The target is a DUF2188 domain-containing protein from Enterobacterales.

Target sequence: MAKPLKKFTVVLNTDRGYYDFQVKAKDHHDAQIAAKENFGHGECDDEDWNASTAVVIVGWPEIWMGD

Starting antibody Fv, numbered sequentially along each chain: VH: QVQLVQSGAEVKKPGASVKVSCKASGYTFTHFKLNWMRQAPGQGLEWMGWIKEYKSKPTYADKFQGRVTFTLDTSISTAYMELSRLRSDDTAVYYCARLGPYSSGPNKSYWGQGTLVTVSS VL: DVVMTQSPLSLPVTLGQPASISCRSSQSVQYSEYVNYLHWYLQKPGQSPQLLIYLNDNRLSGVPDRFSGSGSGTDFTLKISRVEAEDVGVYYCMQSLKPPYTFGQGTKLEIK

Folding the sequences together gives this model.
């Protein structure tokens, strides 16, 4: 079974501020997992971190986040 | 308009030290790792390590462990790389960079303009 | 250390023709089902490296759609569907899964 991937932008509210990640996943649940993996491994080096999903946007639009 | 602006070229003798600065603007300096790479003339890119403000914890590639020191001055959004006991094969262009495509903005990777360090006897 | 091996190291190509660059890693750079920490950079003559493709197949905004990345695990490919003069330079793959982060040797793309 082919698993077509879709583009998502996931905005995370984290213990280090807001981050967004452009990811490809089969659905929005997996998109959130991929974004948290990128934050936890990529930004935090798998050291104590916390993040919750603020919003999932379909696609990779340009977005602007406040300070 | 993320920018990383590095200090100017240096000429050093073997055995000396060099300290290269990298001033960041256009983003929250303390949120991201800052990586250091080098490129010897006509050669490929070599990662030297990173530093991040969270817990002020540098990570050095084993090859440079004991000779390189990364520091930050967050009050002026500036990172420093100091390489000691220079030898001729340290001649290279040194880059600071935000490497990871981990967060916001249309361009997720930013490199400084490079700093040529020439070590000659 | 994860060794990144590029092929070919020299790539002369005729304008308008396709080009393909292979990158193979000595260890998997796949973090999860959807995430491969494999990136492609272009260093044009006299410039700093610039990111083209991140996390295997994500084209950076502003990069022409003639560039595409594919692969997973240990085997990755950058393709240029129709080479243009502005594409000249040295292409590097890079892994950022495990320190030390490592680059391929570079592929010098030239117009025949």

None of the structures or effects described here has been tested experimentally; all are model-based predictions.

Q: Tell me if heavy p.Tyr102Lys with light p.Ser96Asn compromises predicted binding relative to the template, meaning the best design so far, here the starting antibody.

A: Yes, predicted binding is compromised, and the template stays. Heavy Tyr102 in CDR-H3 rests against target Phe21, Gly42 and Glu43, while light Ser96 only grazes target His41. The variant cannot be placed reliably, so lost aromatic packing is just a plausible cause.

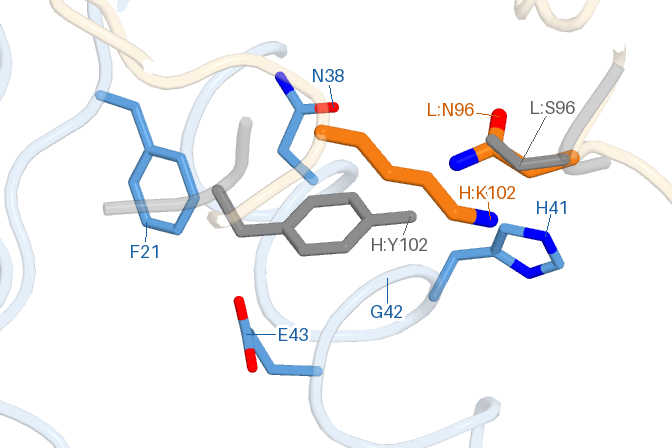
Heavy p.Tyr102Lys and light p.Ser96Asn overlaid on the template's pose, with old side chains gray, new ones orange, and target Phe21, Asn38, His41, Gly42 and Glu43 blue. Each close-up shows one of several predicted models, with close polar atoms joined by dashes; the discussion ignores those that don't recur across predictions.

Q: Would the variant with heavy p.Trp50Asn, heavy p.Ser103Tyr and light p.Ser61Arg be expected to bind less well than the template?

A: No, it is expected to bind about as well, and is not adopted. Heavy position 50 in CDR-H2 gives up packing against target Asp45. Heavy Tyr103 meets target Tyr19 as the serine does, and light Arg61 makes only glancing contacts, so the larger side chains seem to add little.

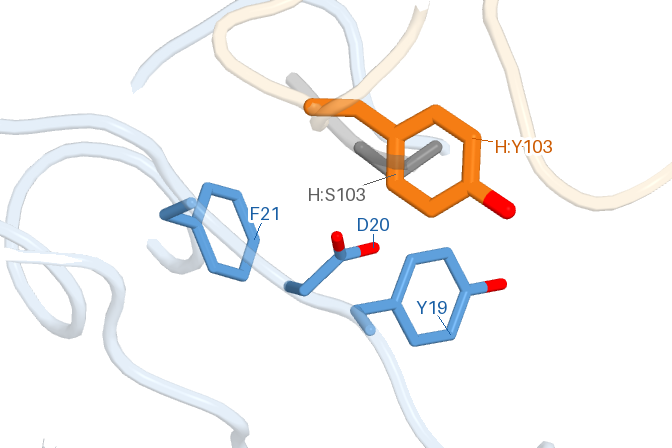
Heavy p.Ser103Tyr beside target Tyr19, Asp20 and Phe21.

Q: Describe how the variant with heavy p.Phe32Tyr, p.Tyr54Phe and p.Tyr102His is predicted to bind compared with the template.

A: It is predicted to bind more weakly and is dropped. In the template, heavy Phe32 hardly reaches the target, heavy Tyr54 lies against target Arg16, and heavy Tyr102 covers target Phe21. A smaller, more polar histidine may cover that patch poorly, but there is no dependable pose to check.

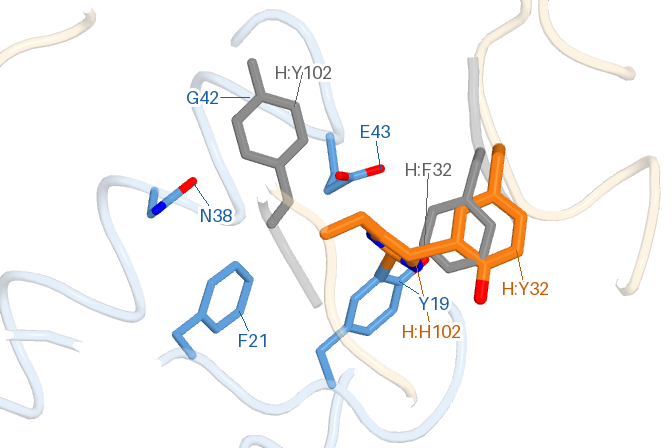
Heavy p.Tyr102His and p.Phe32Tyr near target Tyr19, Phe21 and Glu43.

Q: Does heavy p.His31Ile with heavy p.Lys108Ser leave modelled binding unchanged?

A: No, modelled binding goes down, and the template stands. Heavy His31 in CDR-H1 hydrogen-bonds to the backbone of target Arg16, which an isoleucine side chain cannot do. Heavy Lys108 only brushes target Gln22. The lost bond may matter, though the variant's placement is uncertain.

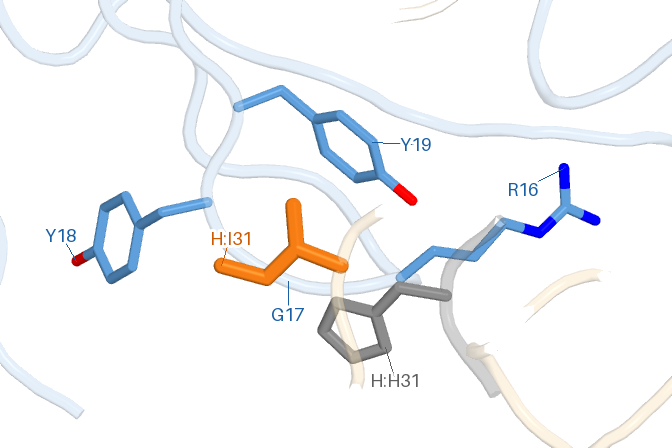
Heavy p.His31Ile beside target Arg16 through Tyr19.

Q: I need a predicted binder at least as good as the template. Does heavy p.His31Phe with light p.Glu33Val and p.Tyr34Asn clear that bar?

A: No, it is predicted to fall short and is discarded. Valine removes a negative charge near target Asp30, which ought to help. However, heavy position 31 loses its hydrogen-bonding side chain, and light position 34 loses the ring contacting target Leu5, Ala25 and Asp30. No trustworthy pose emerges, and the effects cannot be separated.

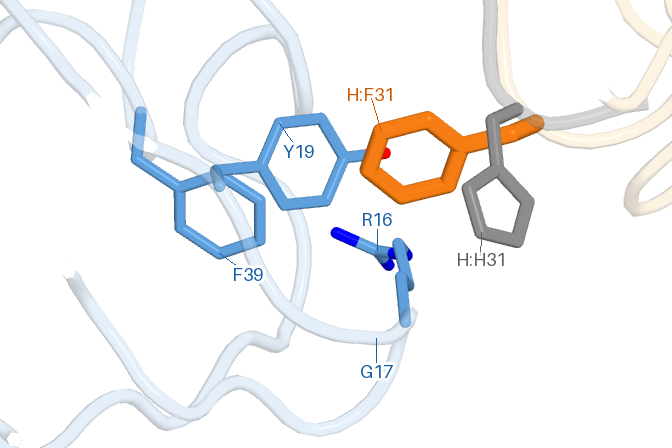
Heavy p.His31Phe overlaid on the template's pose, near target Arg16, Tyr19 and Phe39.

Q: Tell me if light p.Tyr37Met with light p.Asn58Ser compromises predicted binding.

A: No, predicted binding is roughly intact, and the template is retained. Light Met37 in CDR-L1 still leans on target His41 but lacks tyrosine's hydrogen bond to target Asn38. Light position 58 lets go of target Trp60, and light Leu97 of target His41. Light Glu33 no longer sits near the like charge of target Asp30, which may offset these losses.

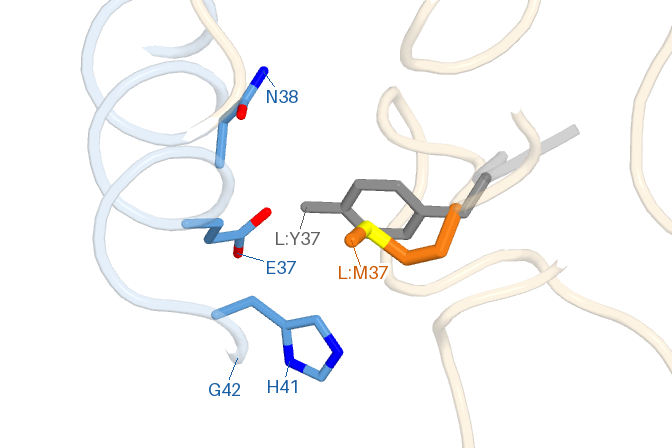
Light p.Tyr37Met beside target Asn38 and His41.

Q: Would the variant with heavy p.His31Trp, heavy p.Gly105Ser and light p.Val35Ile be expected to bind less well than the template?

A: No, it is expected to bind better, and becomes the template. Heavy Trp31 lies against target Arg16 and bonds to it through its own backbone; a broad indole suits arginine's long side chain. Heavy Ser105 adds a backbone hydrogen bond to target Asp20, and light Ile35 settles against target Ala34 and Asn38, which valine scarcely reaches. Any of these may outweigh the contacts lost at target His41 and Gly42.

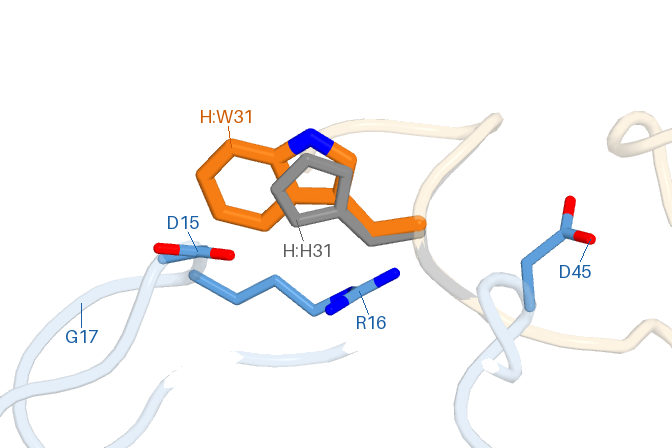
Heavy p.His31Trp near target Asp15, Arg16 and Gly17, with the old binder overlaid on the new pose.

Q: Describe how the variant with heavy p.Ser104Thr and light p.Glu33Asp is predicted to bind compared with the template.

A: It is predicted to bind far more weakly and is rejected. Heavy Ser104 in CDR-H3 bonds to target Asp20 through both backbone and hydroxyl, and branched threonine may disturb that fit. Shortening light Glu33 could break its salt bridge to target Lys26 while leaving a negative charge near target Asp30. Without a credible pose, both remain inferences.

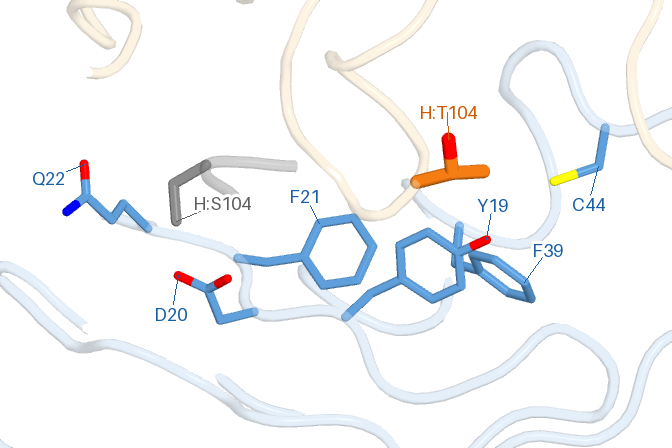
Heavy p.Ser104Thr overlaid on the template's pose, near target Asp20, Phe21 and Gln22.

Q: Does combining heavy p.Trp31Glu, heavy p.Ser104Lys and light p.Leu97Tyr leave modelled binding unchanged?

A: No, modelled binding goes down, and none is kept. Heavy Glu31 still contacts target Arg16, but without a ring. Heavy Lys104 keeps the backbone pairing with target Asp20 and trades the hydroxyl's bonds for a salt bridge to target Glu62. Light position 97 remains marginal. The new charge pair apparently fails to compensate for the other changes.

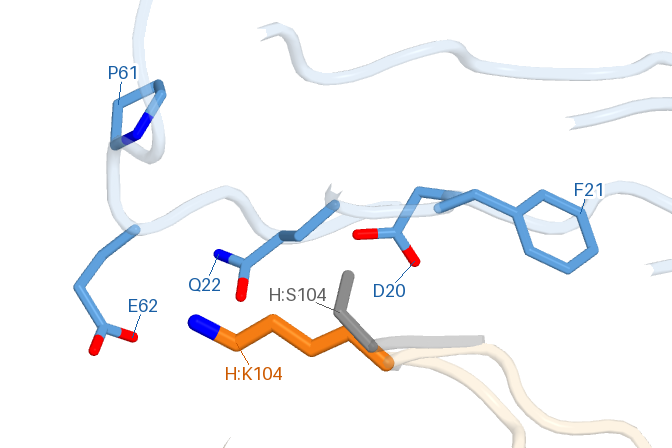
Heavy p.Ser104Lys with target Asp20, Gln22 and Glu62.

Q: I need predicted binding that at least matches the template's. Does heavy p.Trp31Tyr with light p.Tyr34Leu and p.Tyr101His clear that bar?

A: No, the prediction falls short, and the template holds. Tyrosine offers target Arg16 a smaller ring than heavy Trp31 does, and leucine cannot reproduce light Tyr34's hydrogen bond to target Asp30. Light Tyr101 has no lasting target contact to lose. The variant's pose is unresolved, leaving the cause open.

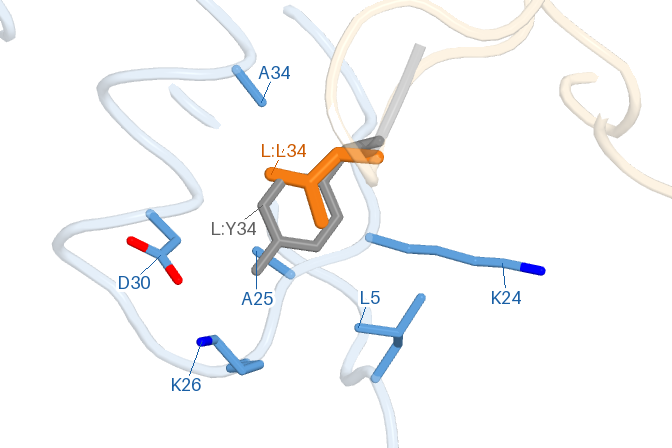
Light p.Tyr34Leu among target Leu5, Lys24, Ala25 and Asp30.

Q: Tell me if combining heavy p.Thr30Ser, heavy p.Pro106Tyr and light p.Asp57Glu compromises predicted binding.

A: It doesn't; it strengthens predicted binding, and all three carry forward. Light Glu57 in CDR-L2 keeps the salt bridge to target Lys24 and, being a methylene longer, also packs against it. Heavy Tyr106 reaches target Tyr19, whereas proline has no stable contact. Heavy position 30 stays off the interface, and heavy Trp31 loses its packing against target Arg16. Either new contact could explain the gain.

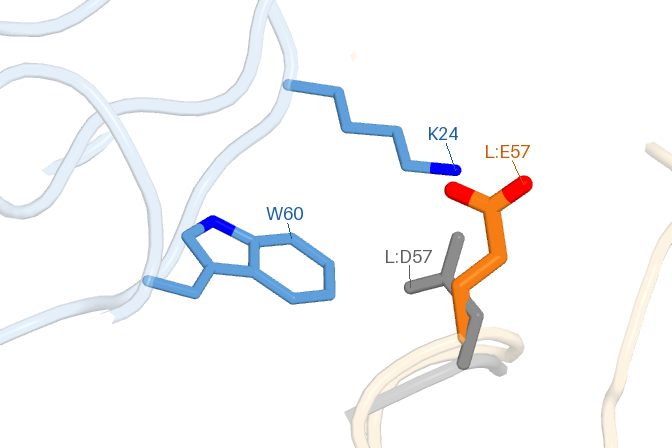
Light p.Asp57Glu with target Lys24 and Trp60.

Q: Would the variant with heavy p.Phe32Asn and light p.Tyr34Asn be expected to bind less well than the template?

A: No, about as well in the model, so the template stays. Heavy position 32 has little contact either way. Light Asn34 replaces tyrosine's broad packing and hydrogen bonds with a bond to the backbone of target Lys24. Compensation may come from elsewhere: heavy Trp31 repacks against target Arg16, heavy Ser103 bonds to target Asp20, and light Glu33 escapes the charge of target Asp30.

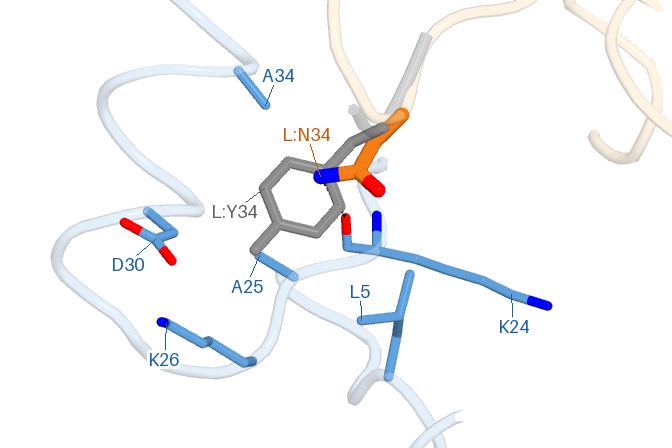
Light p.Tyr34Asn among target Leu5, Lys24, Lys26 and Asp30.

Q: Describe how the variant with heavy p.Ser104Thr and p.Ser105Ala is predicted to bind compared with the template.

A: It is predicted to bind more weakly and is set aside. Heavy Thr104 keeps its hydrogen bonds to target Asp20 but shifts its packing there from target Gln22. Heavy Ala105 retains the backbone bond to that aspartate and loses the hydroxyl bond. Either the shifted fit or the missing donor could be responsible.

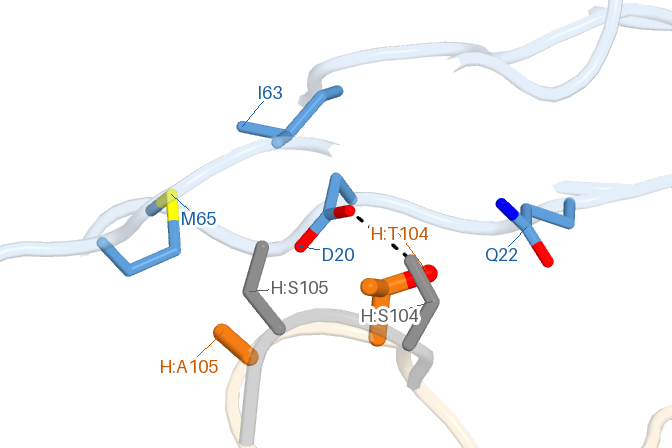
Heavy p.Ser104Thr and p.Ser105Ala near target Asp20 and Gln22.

Q: Does heavy p.Phe32His with heavy p.Tyr106Asn leave modelled binding unchanged?

A: No, modelled binding goes up, making this the template. Heavy His32 only skims target Tyr19 and Glu43. Heavy Asn106 gives up packing against target Tyr19 for faint contact with target Tyr18 and Asp20. The contacts do not explain the gain, although the ring at heavy position 106 is evidently dispensable here.

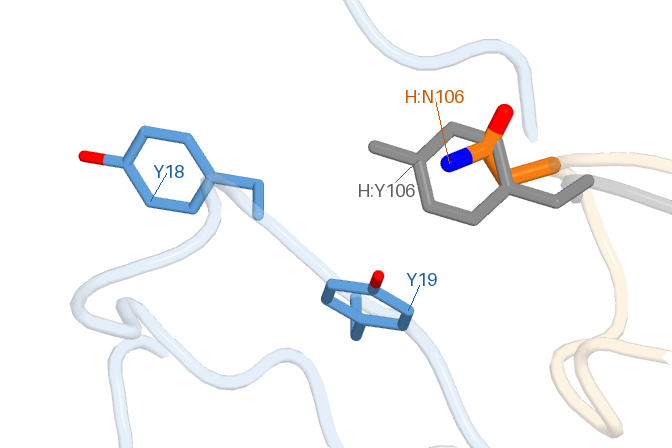
Heavy p.Tyr106Asn beside target Tyr18 and Tyr19.

Q: I need a design predicted to be no weaker than the template. Does heavy p.Ser103Trp with light p.Tyr37Thr clear that bar?

A: No, it falls short in the model and is not kept. Heavy Trp103 spreads beyond target Phe21 to target Tyr19, Asn38, Phe39 and Glu43, while neighbouring CDR-H3 contacts rearrange. Light Thr37 still meets target His41 but loses hydrogen bonds to target Asn38 and Gly42. Since methionine is tolerated there in an earlier template, threonine's short reach or tryptophan's bulk may matter more than those bonds alone.

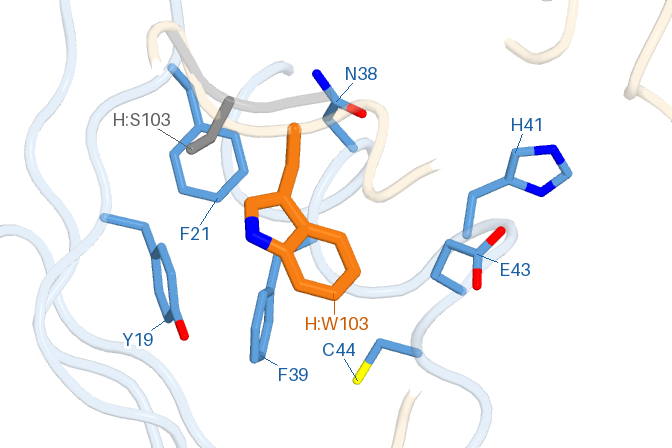
Heavy p.Ser103Trp among target Tyr19, Phe21, Asn38, Phe39 and Glu43.

Q: Tell me if heavy p.Ser104Ala with light p.Tyr31Leu compromises predicted binding.

A: It doesn't; predicted binding strengthens, and both substitutions enter the template. Heavy Ala104 loses the hydroxyl bond to target Asp20 but preserves the backbone pairing and the contact with target Gln22. Together with the threonine and lysine variants, this suggests that small size matters more here than a hydroxyl. Light Leu31 covers target Glu37 and His41 as tyrosine does, and light Tyr37 gains a bond to the backbone of target Asn38. Neither substitution can be credited alone.

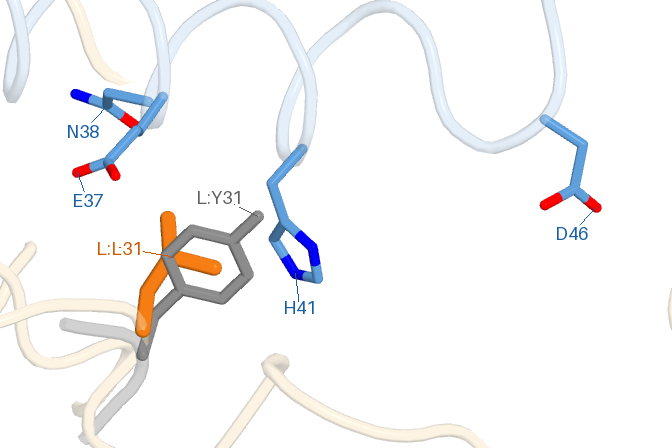
Light p.Tyr31Leu beside target Glu37 and His41.

Q: Would the variant with heavy p.Lys52His and light p.Tyr34Met be expected to bind less well than the template?

A: Yes, it is expected to bind less well, and the template remains. Histidine, shorter and mostly neutral, loses heavy Lys52's salt bridge to target Glu47, although heavy Lys55 takes up that partner. Light Met34 contacts only target Ala25, surrendering wider packing and the bond to target Asp30. With asparagine tolerated there earlier, losing the ring may not be the whole explanation.

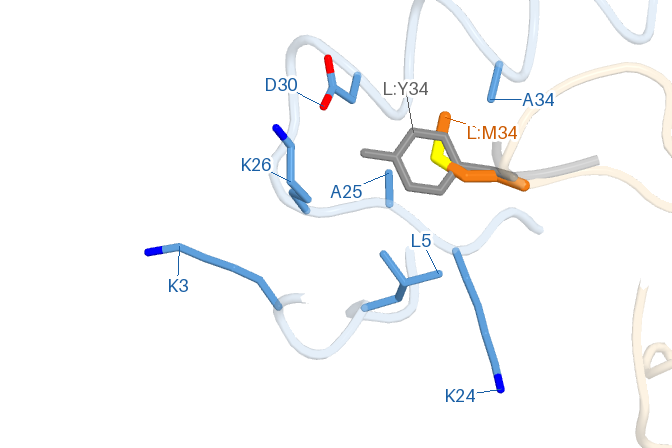
Light p.Tyr34Met among target Leu5, Ala25, Asp30 and Ala34.

The best design overall, predicted to bind far better than the start, carries heavy p.Thr30Ser, p.His31Trp, p.Phe32His, p.Ser104Ala, p.Gly105Ser and p.Pro106Asn, with light p.Tyr31Leu, p.Val35Ile and p.Asp57Glu.

Final sequence: VH: QVQLVQSGAEVKKPGASVKVSCKASGYTFSWHKLNWMRQAPGQGLEWMGWIKEYKSKPTYADKFQGRVTFTLDTSISTAYMELSRLRSDDTAVYYCARLGPYSASNNKSYWGQGTLVTVSS VL: DVVMTQSPLSLPVTLGQPASISCRSSQSVQLSEYINYLHWYLQKPGQSPQLLIYLNENRLSGVPDRFSGSGSGTDFTLKISRVEAEDVGVYYCMQSLKPPYTFGQGTKLEIK

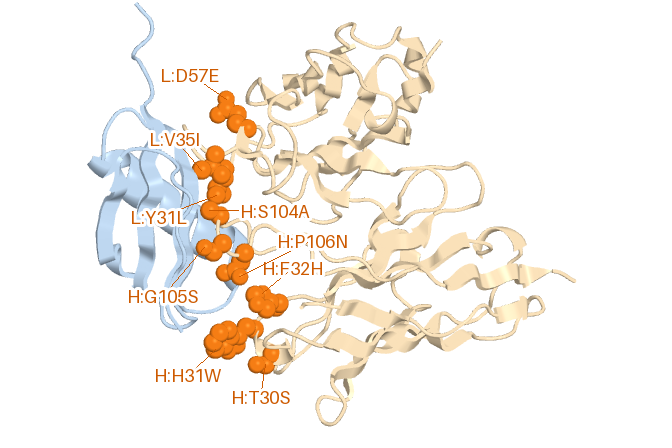
The final complex, with the target pale blue, the binder pale orange and side chains that differ from the start as orange spheres.

Because every variant combines substitutions, single-position preferences are inferred. The predictions favor a CDR-H3 that pairs backbone to backbone with target Asp20, using a small alanine at heavy 104, a hydrogen-bonding serine at heavy 105 and a retained tyrosine at heavy 102. They also favor tryptophan at heavy 31 against target Arg16, and lysines at heavy 33 and 52 facing target Asp45 and Glu47.

On the light chain, the favored design lines the target helix from Ala34 to His41 with aliphatic side chains at positions 31, 35 and 97 and tyrosine at 37. Light Glu57 pairs with target Lys24, and light Tyr34 spans target Leu5, Ala25 and Asp30, though it is replaceable in one setting. The predictions argue against branched or long side chains at heavy 104, replacing heavy Tyr102, and combining bulk at heavy 103 with a short residue at light 37.